Side-chain swaps in a minibinder against Paracoccus acyl-CoA thioesterase

The starting design is a 75-residue helical minibinder that lays its first and third helices against a patch of strands and loops on an acyl-CoA thioesterase from Paracoccus. All structures and binding changes described here come from computation, and none has been measured in the lab.

Target sequence: MPDRSAYPVFQTIPTRWRDNDQYGHIYNATYLELFDEAMTLTLSGQGFLAPDAPLLVVVENGCRYLVELSWPATLRIGVAVTHLGRSSARFDMAMFDGSAPSPAALAHFVTVTLDRDTRRPVPIPDGQRAFLETLR

Starting design: GEAERNLAEGLDVYDDMMLVWEAVMRKAKKEGGEKAIRQLEAMKVEFEGKKASPSFSKKTAEAGFAQLLEFVLSQ

Predicted structure:
């Protein structure tokens, strides 16, 4: 299992009462939403979300559930870039329950940068690439 | 020169495309998507044939990647 030192950046996301399902645990689909929030927070302010920026599209993702979590919890989500291509990137992330030493979940998101009009792959803009390199 | 740069860029596009292809294929196999698996295999054969062609270029690689993305995003 990767430890916290594998991740250059962490996002802190508190869970909400509504994150629990009827069995008192965080619903599986909610894990991917929390990972997506962490990735989006990491990319915010770096040009990825600008209205004129190329589209960043998730073309594949997945999650491995290791430990059941329940509200209330304060999540620490580590974010790393494990592959960086011309238009593509792979984000590997790990969700920790507070200060727990082992992750409760692992996720990956594979993205492609697309032109807004043609929807064809384009190079990751230089500024965005420079930022993603800091996450490797 | 120009021809070498066009080929190099084409190979970069191809590598990008194949990274996406491998991720999508892995998920399709994990989920038992037999139709998707067959379609992805057929696309890989086509992509490999085009890469081997003397006419391989940035433009042909980009067309292949767009084809793959149309498939992936229509699922």
């Amino acid at each position: 299992m990767p430890d916290r030192s594998a991740y250059p950046v962490f996002q802190t996301i508190p869970t909400r009462w509504r994150d629990n399902d009827q069995y008192g645990h965080i619903y599986n689909a909610t894990y991917l939403e929390l990972f997506d929030e962490a990735m989006t927070l990491t990319l915010s302010g770096q040009g990825f979300l600008a209205p004129d920026a190329p589209l960043l599209v998730v073309v594949e993702n997945g999650c491995r559930y290791l430990v059941e979590l329940s509200w209330p919890a304060t999540l620490r989500i580590g974010v790393a870039v494990t592959h960086l291509g011309r238009s593509s990137a792979r984000f590997d992330m790990a969700m920790f329950d507070g200060s727990a030493p082992s992750p409760a979940a692992l996720a990956h998101f594979v993205t492609v940068t697309l032109d807004r009009d043609t929807r064809r792959p384009v190079p990751i803009p230089d500024g965005q690439r420079a930022f993603l390199e800091t996450l490797r | 020169g120009e021809a070498e740069r066009n080929l190099a860029e084409g190979l970069d596009v191809y590598d990008d495309m194949m990274l996406v292809w491998e991720a999508v294929m892995r998920k399709a196999k994990k989920e038992g998507g037999e139709k998707a698996i067959r379609q992805l295999e057929a696309m890989k054969v086509e992509f490999e044939g085009k890469k081997a062609s003397p006419s391989f270029s940035k433009k042909t690689a980009e067309a292949g990647f767009a084809q793959l993305l149309e498939f992936v995003l229509s699922q």

On helix 1, binder D16 hydrogen-bonds to the target's R86–S88 stretch, and binder V13 lies against target R86. Farther along, binder L19 rests on target H83, while binder A23 and K27 meet target E60. On helix 3, binder F65 and L69 cover target V112 and P121, flanked by binder A66 on target R120 and binder V72 on target V59. Each trial makes one swap in the template, the best design so far, which at first is the starting design.

Trial 1 is F65H, in helix 3. Versus the template, this variant is predicted to be a far weaker binder. The histidine still meets target P121 but no longer reaches V112, and binder D16 loses a hydrogen bond to target S87. The likely cost lies in putting a polar ring against a nonpolar patch. The template keeps F65.

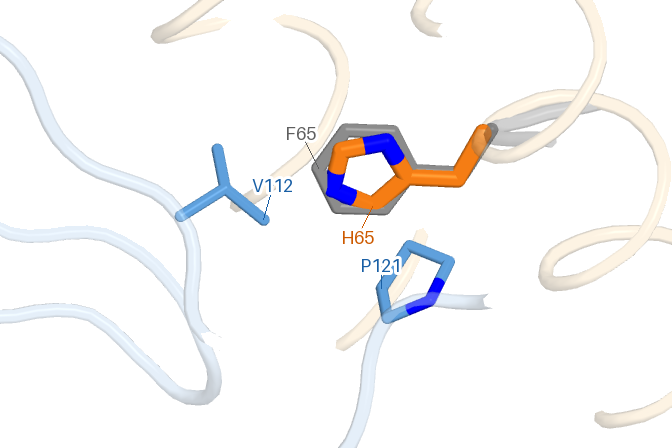
F65H beside target V112 and P121, with the old side chain in gray, the new one in orange and target residues in blue. Each close-up shows one of several predicted models, with close polar atoms joined by dashes; the text follows the consensus of the predictions, so the two can differ.

Trial 2 is L73S, near the end of helix 3. If this swap is built in, the target is expected to find the binder a more or less unchanged partner. The leucine only grazes target V57 and V59, and the serine makes no lasting contact, so there seems to be little to lose at this edge of the site. L73 stays.

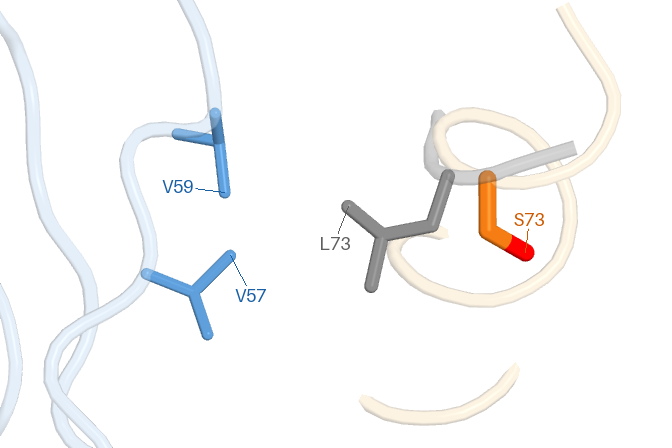
L73S with target V57 and V59.

Trial 3 is A63E, in helix 3. With it in place, the target is predicted to be engaged better than by the template. Alanine and glutamate both just brush target R120, so the contacts do not explain the gain. A longer, polar side chain may simply be a better neighbor for an arginine than a methyl group is. A63E joins the template.

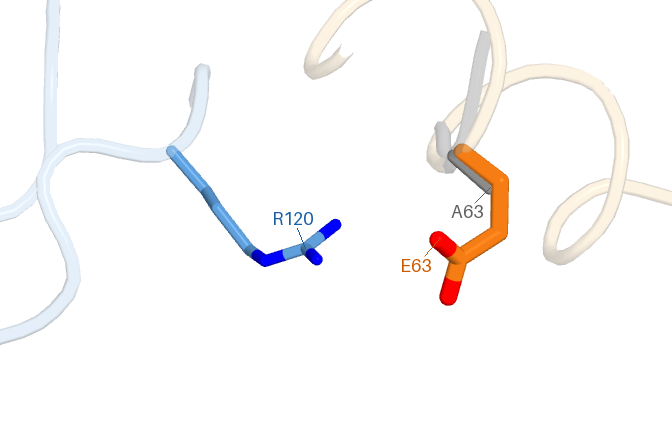
A63E with target R120.

Trial 4 is F65L. Versus the template, the variant is modelled as about an equally good binder. Leucine keeps the contact with target P121 and gives up V112. Elsewhere, binder E9 gains a salt bridge with target R86, and binder V24 settles against target E60. Histidine also loses V112 and fares much worse, which suggests that staying nonpolar matters more than that one contact, although the new helix 1 contacts may be compensating. F65 is retained.

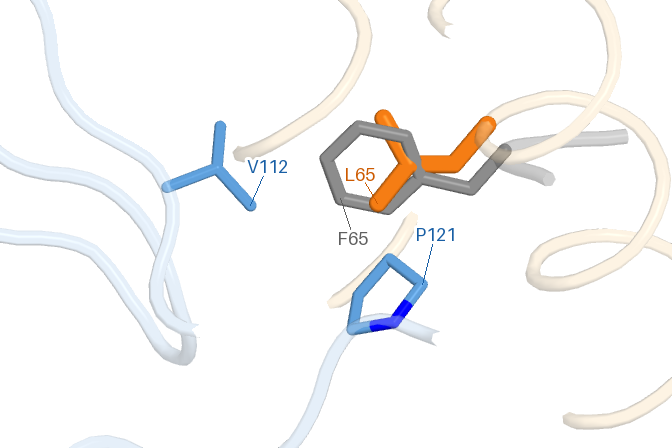
F65L with target V112 and P121.

Trial 5 is K30E, in helix 1. If this charge reversal is introduced, the target is predicted to find the binder much the same partner. Neither the lysine nor the glutamate holds a steady contact with the target in these models, which probably explains why the charge makes so little difference. The template keeps K30.

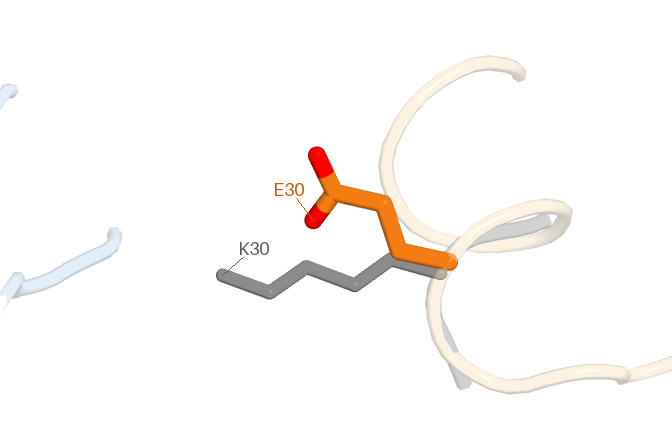
K30E, with no target residue near enough to be drawn.

Trial 6 is L19Q, in helix 1. With glutamine in place, the target is expected to be engaged about as well as by the template. Both side chains lie against target H83, and the loss of a hydrogen bond from binder D16 to target S87 carries no evident cost. Glutamine is close to leucine in size and can apparently stand in for it beside the partly polar histidine ring. The swap is not carried forward.

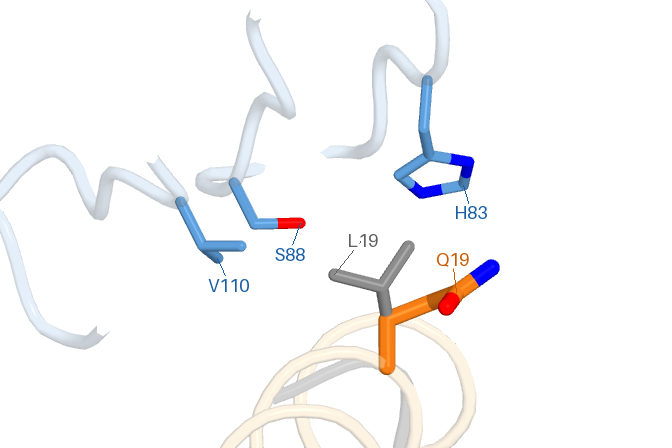
L19Q with target H83, S88 and V110.

Trial 7 is D16N, in helix 1. Versus the template, this variant is computed to be the weaker binder by a wide margin. The aspartate hydrogen-bonds to the backbone of target R86, S87 and S88, and to both serine side chains. With asparagine, the binder cannot be placed reliably on the target, so there are no new contacts to compare. A carboxylate accepts hydrogen bonds on both oxygens, which suits a loop offering backbone NH and hydroxyl groups. Asparagine removes the charge and replaces one acceptor with a donor, which plausibly undoes the arrangement. D16 stays.

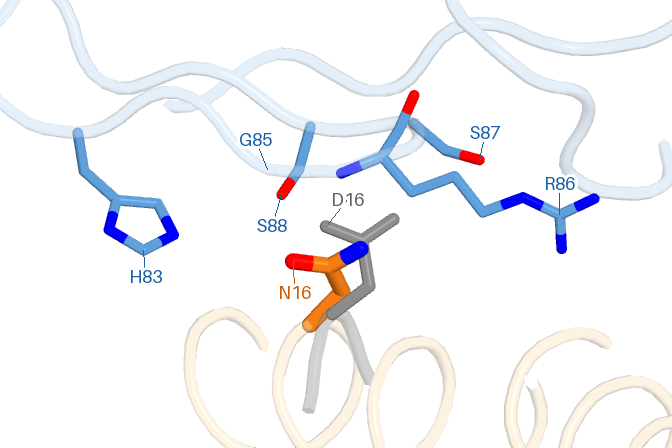
D16N with target H83, G85, R86, S87 and S88.

Trial 8 is E63N. If asparagine is engineered in here, the target is expected to find the binder an essentially unchanged partner. Where the glutamate only skims target R120, the asparagine forms a hydrogen bond to it. A negative charge therefore seems dispensable, with a neutral hydrogen-bond acceptor serving as well. The template keeps E63.

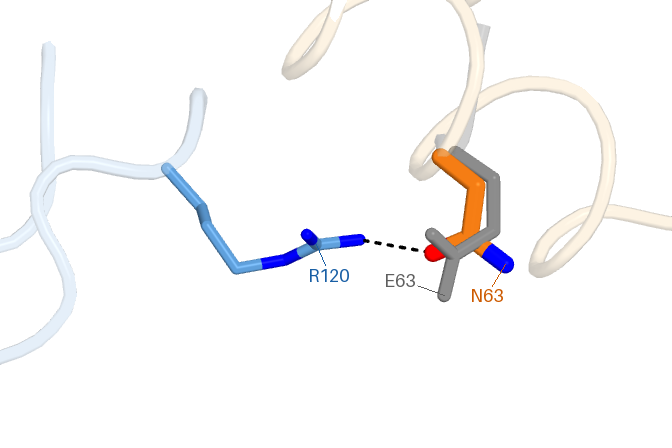
E63N with target R120.

Trial 9 is D12E, in helix 1. With this swap in place, predicted engagement of the target is level with the template's. The extra methylene lets the side chain lie against target R86, which the aspartate hardly reaches. The charge is the same, and a little more contact with a flexible loop arginine is apparently worth little. D12 stays.

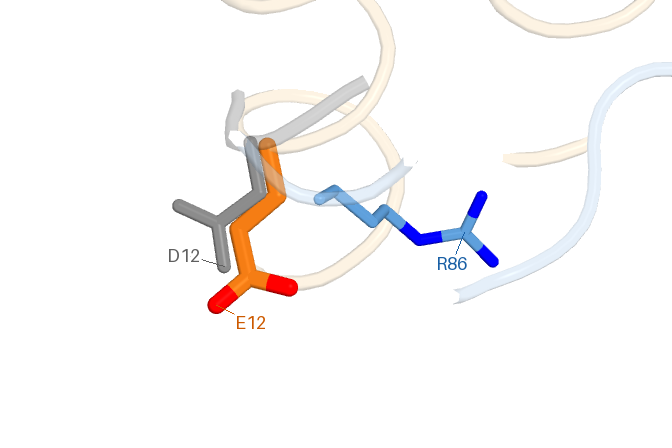
D12E with target R86.

Trial 10 is F65W. Versus the template, the tryptophan variant is predicted to be a much weaker binder. The new ring touches target V112 and P121 just as phenylalanine does, but neighboring binder L69 loses its contact with V112. The indole may be too bulky for the space the two binder residues share, and like histidine it brings a polar ring nitrogen to a nonpolar surface. The template again keeps F65.

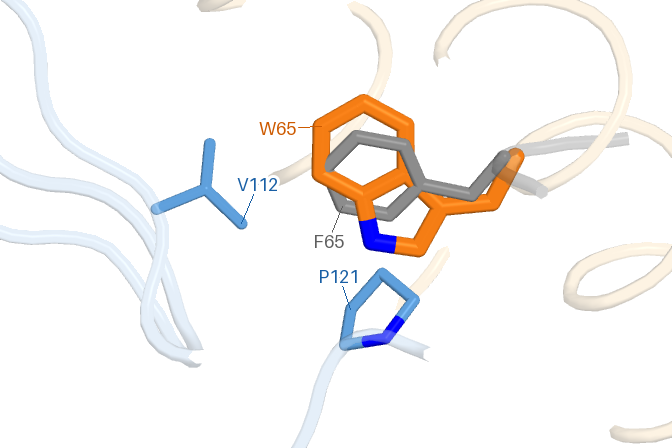
F65W with target V112 and P121.

Trial 11 is L19F. If phenylalanine is built in here, the target is predicted to find the binder a far tighter partner. Leucine reaches only target H83, whereas the ring keeps that contact and spreads onto S88, R90 and V110. A broad, flat side chain seems to cover a stretch of strand surface that leucine and glutamine leave open. L19F joins A63E in the template.

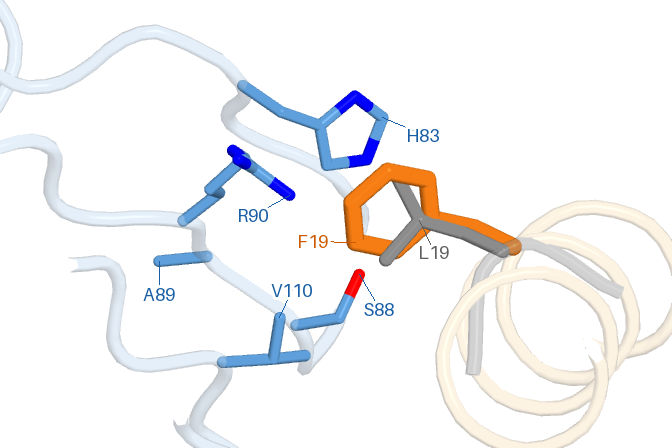
L19F with target H83, S88, A89, R90 and V110.

Trial 12 is D12E again, now alongside F19. With it in place, the target is modelled as engaged about as well as by the template. Here the aspartate already rests on target R86 and the glutamate does likewise, so the added length appears to offer nothing new. D12 is retained.

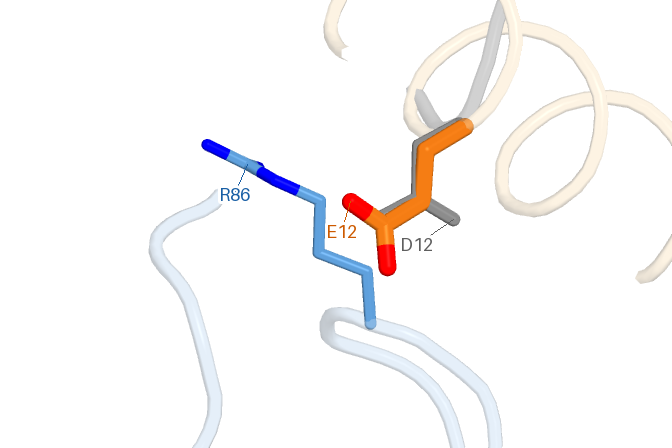
D12E with target R86.

Trial 13 is V45A, in helix 2. Versus the template, the variant is expected to bind about equally well. Neither residue has a persistent contact with the target, and trimming this side chain presumably leaves the two binding helices where they are. V45 stays.

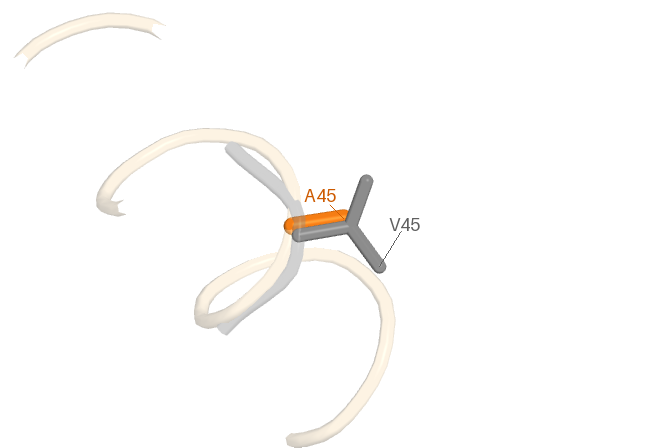
V45A, with no target residue close enough to be shown.

Trial 14 is F19V. If valine takes this position, the target is predicted to find the binder a looser partner. Valine still touches target H83 but falls short of S88, R90 and V110. Contacts appear elsewhere, with binder V20 on target V59, binder A23 on target E60 and a salt bridge from binder E62 to target R86, yet they do not make up the difference. This supports the reading that the ring's reach is what counts. The template keeps F19.

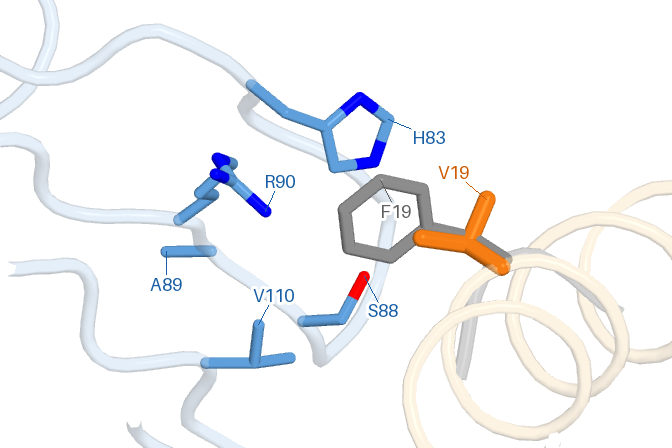
F19V with target H83, S88, A89, R90 and V110.

Trial 15 is K27N, in helix 1. With asparagine in place, the computed engagement of the target is about the same as the template's. The shorter side chain still lies against target E60 but lacks the lysine's hydrogen bond to the backbone of target N61. That bond, made by the tip of a flexible side chain, probably contributes little. K27 stays.

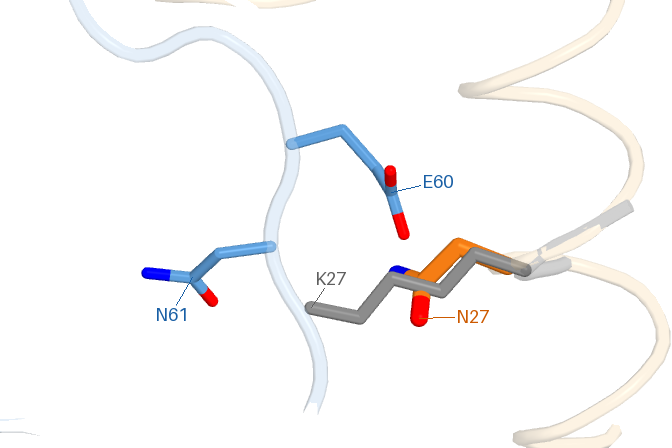
K27N with target E60 and N61.

Trial 16 is L69M, in helix 3. Versus the template, this variant is predicted to be the stronger binder. Methionine keeps leucine's contacts with target V112 and P121 and extends to V59 and L114. The helix 1 contacts shift too, as binder D16, V20 and A23 pick up target G85, V112 and E60, respectively. Meanwhile D16 loses hydrogen bonds to the target's R86 backbone and S87 side chain, and binder F19 loses target R90. The long, unbranched methionine likely follows the nonpolar surface well enough to outweigh those losses. L69M joins the template.

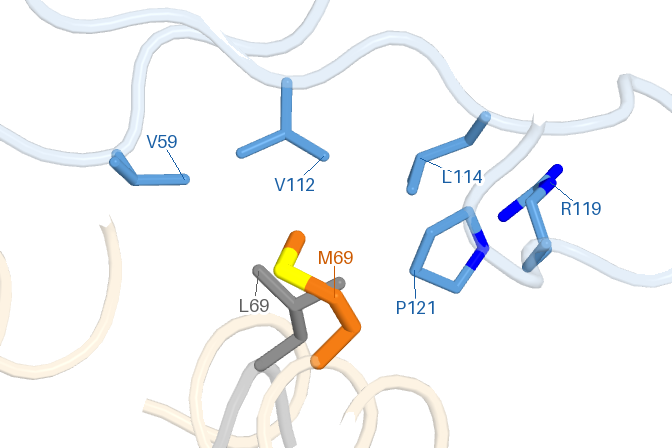
L69M with target V59, V112, L114, R119 and P121.

The best design overall is L19F/A63E/L69M. It is predicted to bind far better than the starting design, and its interface is modelled with confidence.

Final design: GEAERNLAEGLDVYDDMMFVWEAVMRKAKKEGGEKAIRQLEAMKVEFEGKKASPSFSKKTAEEGFAQLMEFVLSQ

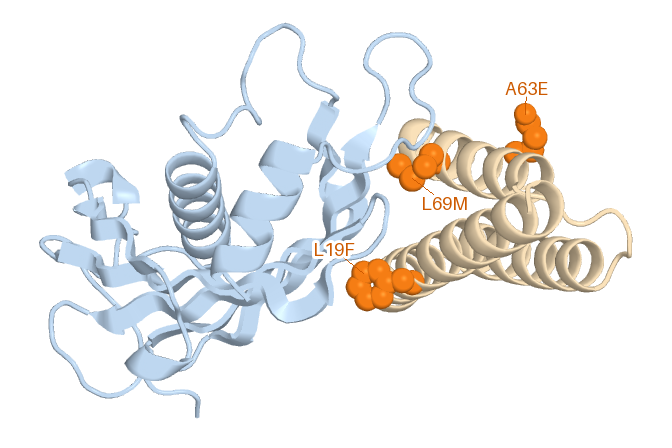
The whole final complex, with the target in pale blue, the binder in pale orange and the side chains changed by L19F/A63E/L69M as orange spheres.

The predictions favor an interface carried by binder positions 16 and 19 on helix 1 and positions 65 and 69 on helix 3. Position 16 calls for aspartate, to hydrogen-bond with the target around S87 and S88. Position 19 does best with phenylalanine, which spans target H83, S88 and V110. The target's nonpolar patch around V112 and P121 suits phenylalanine or leucine at binder position 65, and methionine at 69 extends the cover to target V59 and L114. Beside that patch, a polar partner for target R120 is favored at binder position 63, where glutamate forms a salt bridge in the final model and asparagine does about as well in an earlier template.

The swaps tried at binder positions 12, 27, 30, 45 and 73 make little predicted difference, though K30 pairs with target E60 in the final model and may be less free to change there. What the predictions disfavor is asparagine in place of the aspartate at 16, histidine or tryptophan at 65, and a smaller side chain in place of the ring at 19.